# Single changes to an antibody Fv against SchA

The target was the ABM domain of Protein SchA from Streptomyces halstedii: VRVVLMLDIRDGTQAEVLDAYERMSDRVAAVPGHISDQLCQSLENPTQWLITSEWESAPEFLAWANSEEHLEMVRPLEPYVRGTHSMRYSVL

The starting Fv, numbered sequentially along each of its chains, was: VH: QVQLVQSGAEVKKPGASVKVSCKAFGYTFTNSIFHWVRQAPGQGLEWVGWIKIQRGLTRYAQKFQGRVTMTRDTSISTAYMELSRLRSDDTAVYYCARYAEEEGLLRASWGQGTMVTVSS VL: DIQMTQSPSSVSASVGDRVTIACQASQYIKIYLNWYQQRPGKAPQLLIYAASYLLSGVPSRFSGSGSGTDFTLTINSLQPEDFATYYCQQTGSAPRTFGGGTKLEIK

Predicted starting complex, target first:
Amino acid sequence: VRVVLMLDIRDGTQAEVLDAYERMSDRVAAVPGHISDQLCQSLENPTQWLITSEWESAPEFLAWANSEEHLEMVRPLEPYVRGTHSMRYSVL
Amino acid sequence: QVQLVQSGAEVKKPGASVKVSCKAFGYTFTNSIFHWVRQAPGQGLEWVGWIKIQRGLTRYAQKFQGRVTMTRDTSISTAYMELSRLRSDDTAVYYCARYAEEEGLLRASWGQGTMVTVSS
Amino acid sequence: DIQMTQSPSSVSASVGDRVTIACQASQYIKIYLNWYQQRPGKAPQLLIYAASYLLSGVPSRFSGSGSGTDFTLTINSLQPEDFATYYCQQTGSAPRTFGGGTKLEIK
Repeated sequence: VRVVLMLDIRDGTQAEVLDAYERMSDRVAAVPGHISDQLCQSLENPTQWLITSEWESAPEFLAWANSEEHLEMVRPLEPYVRGTHSMRYSVL
Repeated sequence: QVQLVQSGAEVKKPGASVKVSCKAFGYTFTNSIFHWVRQAPGQGLEWVGWIKIQRGLTRYAQKFQGRVTMTRDTSISTAYMELSRLRSDDTAVYYCARYAEEEGLLRASWGQGTMVTVSS
Repeated sequence: DIQMTQSPSSVSASVGDRVTIACQASQYIKIYLNWYQQRPGKAPQLLIYAASYLLSGVPSRFSGSGSGTDFTLTINSLQPEDFATYYCQQTGSAPRTFGGGTKLEIK
């Protein structure tokens, strides 16, 4: 499964988002089924960022994504983000 | 399909090291997690650790921490497990396993196993 | 470490029987539970992941159920090729511990 999380970050918070992402990514690496993740910035719109991640299966991802542990892990990003949009894809 | 081929059997003395290889044939190696599992003769399965190929991140069972090192060489699609300071209770078949999603479903591939015998 | 208690340690059954194998985790693991089949002299093969999801190519007579701490593998209408040892494994935390195994013998 590939998960794309689109982020609209607050102006002037780039360093804070990078730091929060690093802490979150370290914790998520231990989640069952997690393969990899990557943080990206739009070339066209500097406040539009993207987290891509790869997972072994949808059930493993969803069991974490719907958990209280997930909320705790992503909380470091919350102060710096105006909005998010999550999309999930199967690998064909 | 992904096929995993492991290196051949090894006989070692206590205190030596062994490095087992696991070569992947098939599609993309870099978006993979490789697990290492061992089985002592007549015994059950024991998880040793995993390596995430893309960045080389590892996690080991605590009992192997400090004695095991998992690495990879992406240019030849090969994962490695090295176990040092061998002792007789390390005698086992060592398996590598690769898990990946394909066509919306989990796929799993296992190597044939590598017998490591530690004897004085 | 999370201990996995698997029962029974062995079972003898006839072709066509329904066989049930239990696995209990010492701590809550959500659905992070795999089931494996190992035939004598062969590598283990993953049958079921995330407690209840069958791998591609696994016969539909195999099913898994449970969540939290109590899990079950069921084989409906046992076939001769099902003679093997079966293992559960928790994947919720490291070390990813296995159950002790259940040897299934065909009468």

Binding was never measured; all structures and outcomes described here are computational predictions.

## VH E103W

For VH E103W, the predicted verdict was a loss against the starting Fv, the initial working design. This CDR-H3 glutamate had formed a backbone-to-backbone hydrogen bond with target V91, whereas the tryptophan design could not be placed reliably. The bulky ring may have disturbed the loop's approach.

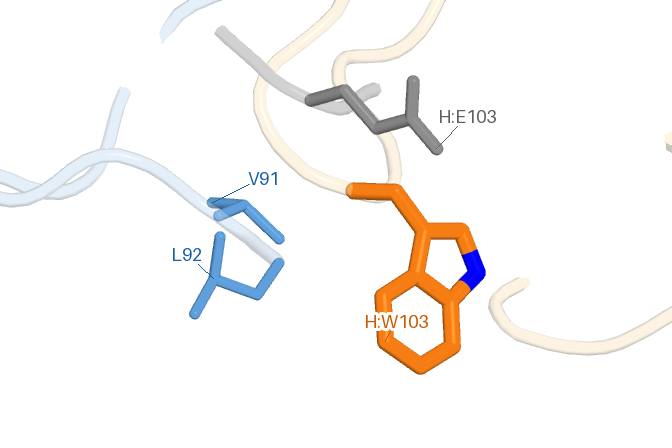
VH E103W beside target V91 and L92, with the old side chain gray, the new one orange and the target residues blue. Only one of the repeated predictions is pictured each time, with dashes for its possible hydrogen bonds; some don't hold up in repeat predictions, and the text doesn't count them.

## VL Y53W

VL Y53W weakened predicted binding. The CDR-L2 tyrosine had rested against target P59, and with tryptophan no dependable complex emerged. Aromatic rings pack well on proline, but the larger ring perhaps did not fit here.

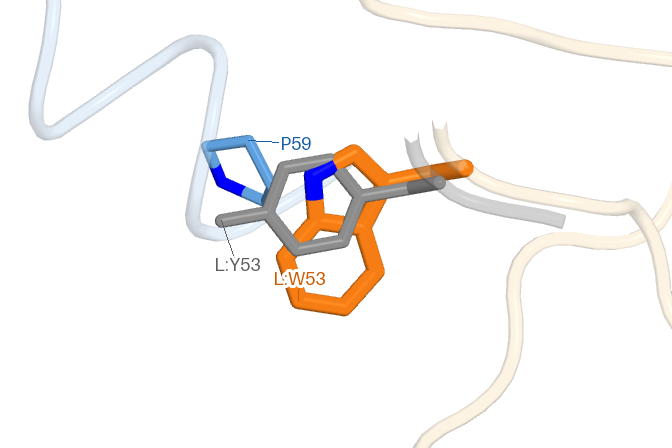
VL Y53W with target P59.

## VL Y32N

In essence, VL Y32N pushed modelled binding downward. The CDR-L1 tyrosine had packed against target P32, E60 and A63 and hydrogen-bonded to the backbone of E60 and W64. Asparagine was probably too short to span this patch, and the Fv's position became uncertain.

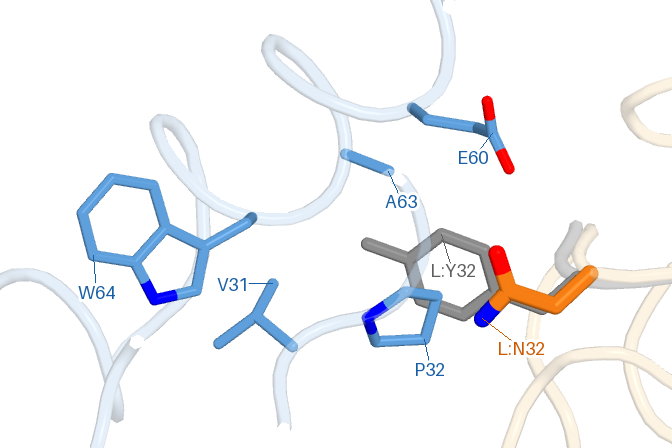
VL Y32N with target V31, P32, E60, A63 and W64.

## VH E101Y

With VH E101Y, the Fv was expected to bind less strongly. The CDR-H3 glutamate had lain against target V1 and hydrogen-bonded to its backbone. Tyrosine gave no trustworthy binding geometry, possibly because its ring could not reproduce that fit.

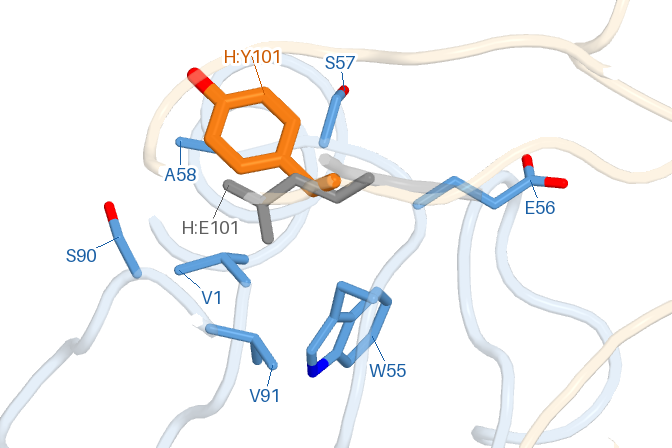
VH E101Y near target V1, W55 to A58, S90 and V91.

## VL I31Y

The computed binding outlook for VL I31Y was negative. Isoleucine in CDR-L1 had made a nonpolar contact with target A63, and the tyrosine design found no convincing placement. This helix surface may have offered too little room for an aromatic ring.

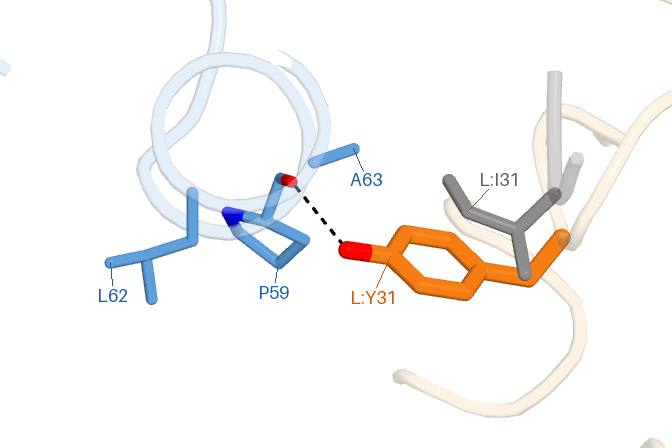
VL I31Y with target P59, L62 and A63.

## VH R59F

The predicted verdict on VH R59F was a loss, so the starting Fv remained the working design. The CDR-H2 arginine had only grazed target A30, yet phenylalanine left the complex poorly defined. So marginal a contact did not explain the result.

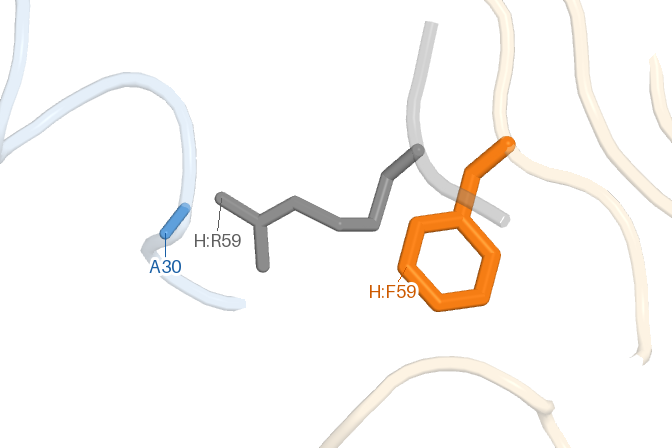
VH R59F with target A30.

## VL Y49M

VL Y49M strengthened predicted binding and entered the working design. The framework tyrosine had packed against target S57 and P59; methionine lay against E60 instead. Elsewhere, VH H35 and VH Q54 gained hydrogen bonds to target E56 and S36, respectively, and VL A50 met target P59, although VL Y32 lost its bonds to the backbone of target E60 and W64. The slimmer, flexible side chain may have let both chains settle more favorably.

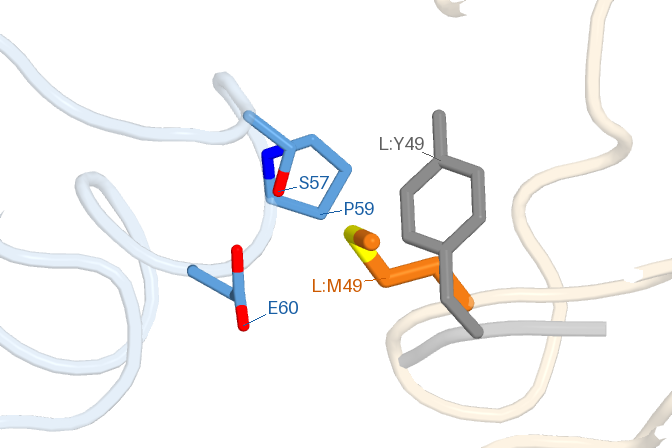
VL Y49M with target S57, P59 and E60.

## VL K30N

Overall, VL K30N moved modelled binding upward, and it was retained. The CDR-L1 lysine had formed a salt bridge with target E69, whereas asparagine merely brushed A63 and S67. VL Y32 recovered its hydrogen bond to the backbone of target W64, while VL A50 lost its packing on target P59. The seating of the loop apparently mattered more than the salt bridge.

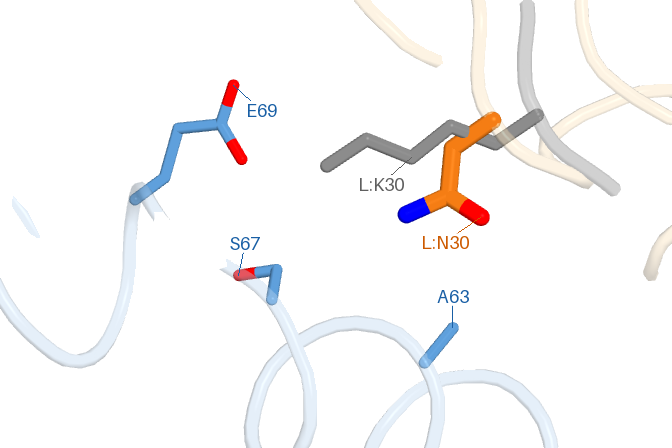
VL K30N with target A63, S67 and E69.

## VH A100K

Given VH A100K, the Fv was expected to bind slightly more strongly, and the change was kept. Alanine in CDR-H3 had scarcely reached target E56. Lysine packed along target I35 and E54 and formed a salt bridge with the latter. Its hydrocarbon stem and positive tip plausibly suited these adjacent nonpolar and acidic residues.

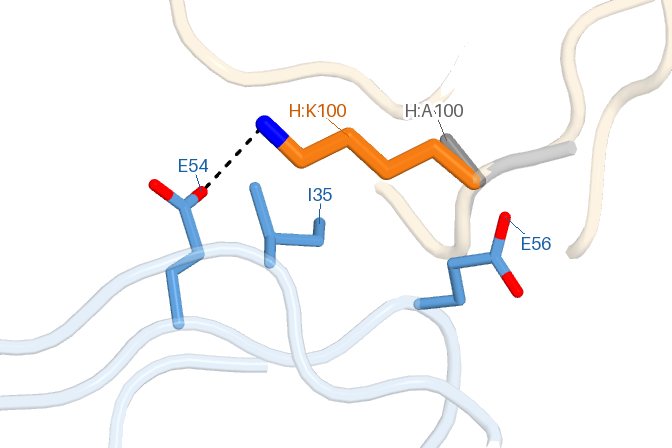
VH A100K with target I35, E54 and E56.

## VH E101I

The computed outlook for VH E101I was slightly negative, and glutamate stayed. In the working design it packed against target V1 and S57 and hydrogen-bonded to the backbone of E56 and A58. Isoleucine kept the S57 contact and the main-chain bond to E56 but lost the others, and VH E103 lost its bond to target V91. VH E102 took over the contact with target V1 but approached the like-charged target E54. As with tyrosine, removal of the carboxylate may have unsettled the loop.

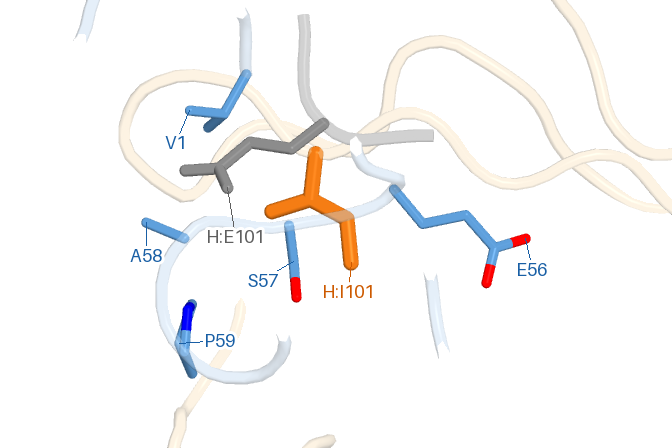
VH E101I with target V1 and E56 to P59.

## VH N31H

For VH N31H, the predicted verdict was a slight gain, and histidine was carried forward. The CDR-H1 asparagine had packed against target E54. Histidine preserved that contact and added a hydrogen bond, probably because its ring could present a donor to the carboxylate.

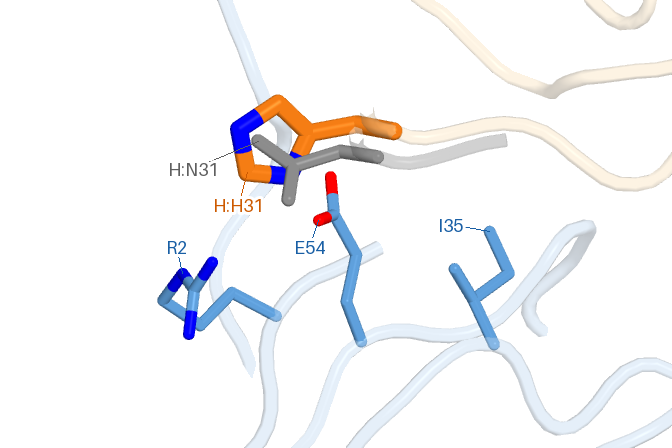
VH N31H with target R2, I35 and E54.

## VH I33K

VH I33K weakened predicted binding and was set aside. The CDR-H1 isoleucine had packed against target I35 and E56. Lysine retained I35 and bonded to the backbone of target H34, but it gave up E56, and VH K52 lost its own bond to that backbone. New contacts elsewhere, including VH R55 with target D37, apparently could not offset the poorer local fit.

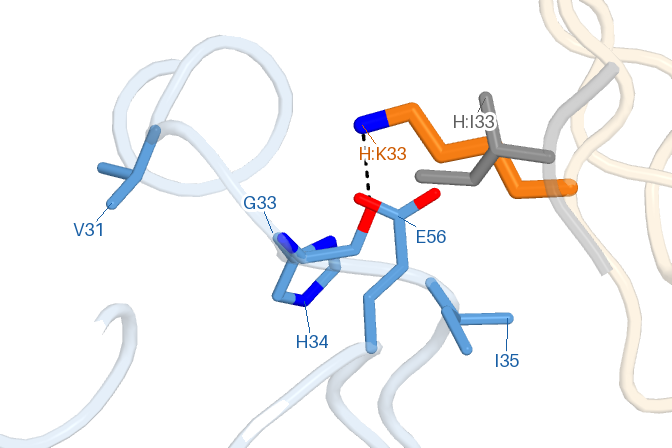
VH I33K with target V31, G33, H34, I35 and E56.

## VL G92F

In effect, VL G92F moved modelled binding in neither direction, and glycine remained. Both residues at this CDR-L3 position only skimmed target P32, so the ring added little. VH Y99 gained packing against target E56, while VL N30 lost a hydrogen bond it had by then formed to the backbone of target A63.

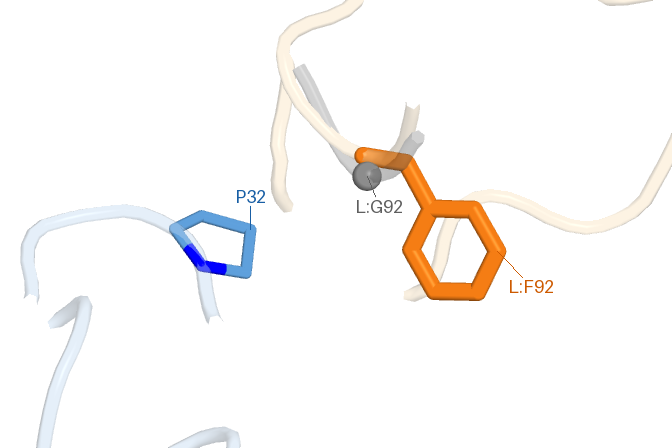
VL G92F with target P32.

## VH K52G

With VH K52G, the Fv was expected to bind far less strongly, and lysine was kept. In CDR-H2 it had hydrogen-bonded to the backbone of target A29 and H34 and to the H34 side chain, while packing against I35. Glycine has no side chain to supply these interactions, and no reliable complex was obtained.

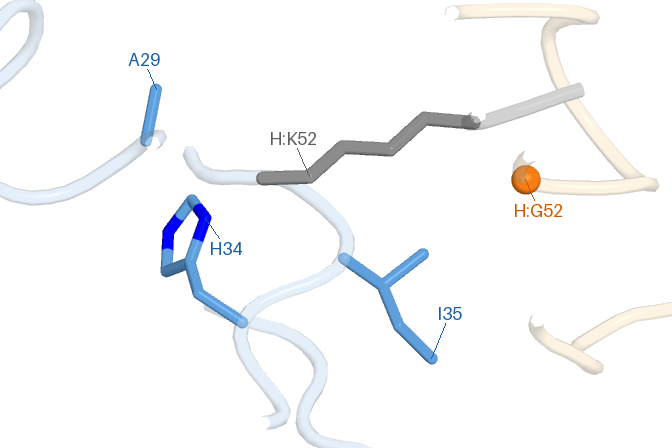
VH K52G with target A29, H34 and I35.

## VH I33A

The computed outlook for VH I33A was negative, and the change was dropped. Alanine hardly reached target I35 and E56, against which isoleucine had packed, and VH Q54 traded its hydrogen bond to target S36 for simple contact. Together with the lysine result, this suggested a need for a nonpolar side chain large enough to meet both residues.

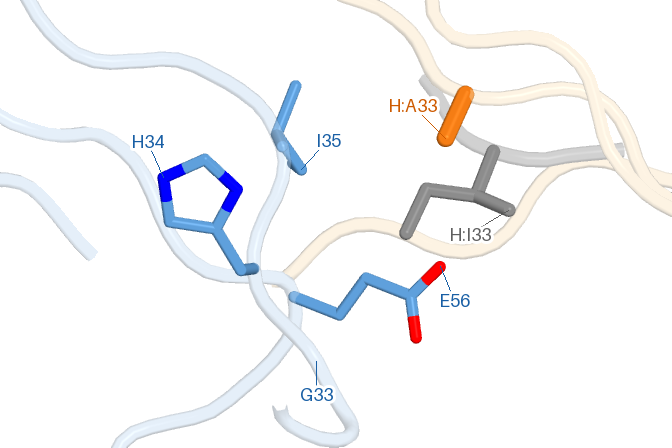
VH I33A with target G33, H34, I35 and E56.

## VH K52H

The predicted verdict on VH K52H was a large loss, and lysine again stayed. Histidine packed against target A29 and H34 and bonded to the H34 side chain and I35 backbone, but lacked lysine's bonds to the A29 and H34 backbone. VH I33 and VH H35 also lost their contacts with target E56. Both replacements thus pointed to the value of a long side chain delivering an ammonium group to backbone carbonyls.

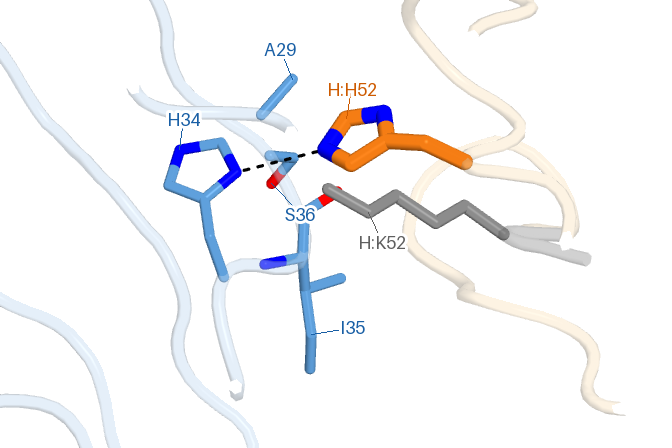
VH K52H with target A29, H34, I35 and S36.

## VH L57W

VH L57W weakened predicted binding and was not adopted. Tryptophan packed against target A29, which the CDR-H2 leucine had only grazed. However, VH E101 and VL N30 lost their bonds to the backbone of target A58 and A63, respectively, and VH E103 left target L92. The added bulk may have shifted the Fv at the expense of distant contacts.

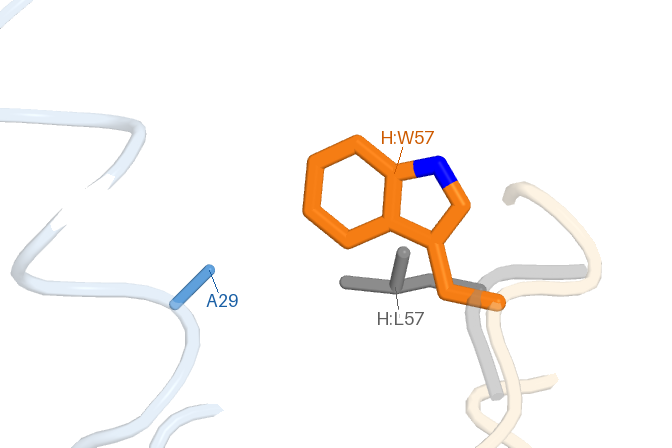
VH L57W with target A29.

## VL Y49M, VL K30N, VH A100K and VH N31H together

The best design combined these four changes and was predicted to bind far better than the starting Fv, although its interface was modelled with only moderate confidence.

Its sequence was: VH: QVQLVQSGAEVKKPGASVKVSCKAFGYTFTHSIFHWVRQAPGQGLEWVGWIKIQRGLTRYAQKFQGRVTMTRDTSISTAYMELSRLRSDDTAVYYCARYKEEEGLLRASWGQGTMVTVSS VL: DIQMTQSPSSVSASVGDRVTIACQASQYINIYLNWYQQRPGKAPQLLIMAASYLLSGVPSRFSGSGSGTDFTLTINSLQPEDFATYYCQQTGSAPRTFGGGTKLEIK

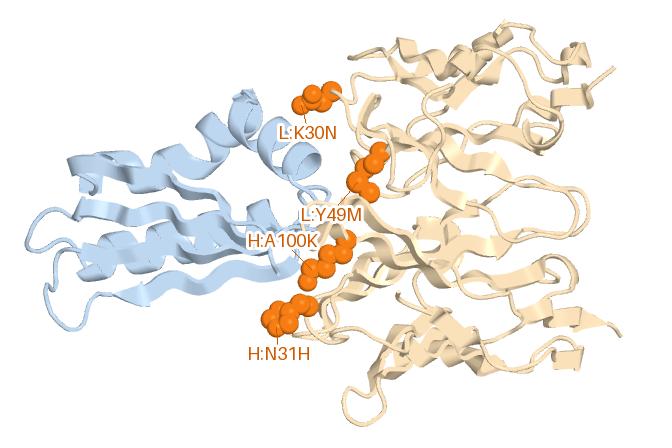
The whole final complex, with the target pale blue, the Fv pale orange and the changed side chains as orange spheres.

The predictions favored a binder anchored by lysine at VH 52 on target A29 and H34, with isoleucine at VH 33 covering target I35 and E56. Target E54 modestly rewarded a cation at VH 100 and a hydrogen-bonding histidine at VH 31. Glutamate was preferred at VH 101 and VH 103, where CDR-H3 paired with the target's backbone.

In VL, the models favored tyrosines at 32 and 53 and isoleucine at 31 against the target helix from P59 to W64, together with a flexible methionine at 49 and a short, neutral asparagine at 30. They argued against replacing VH K52, shortening VL Y32, and shrinking or charging VH I33. They also gave no support to introducing tryptophan, tyrosine or phenylalanine, which was at best neutral wherever it was tried.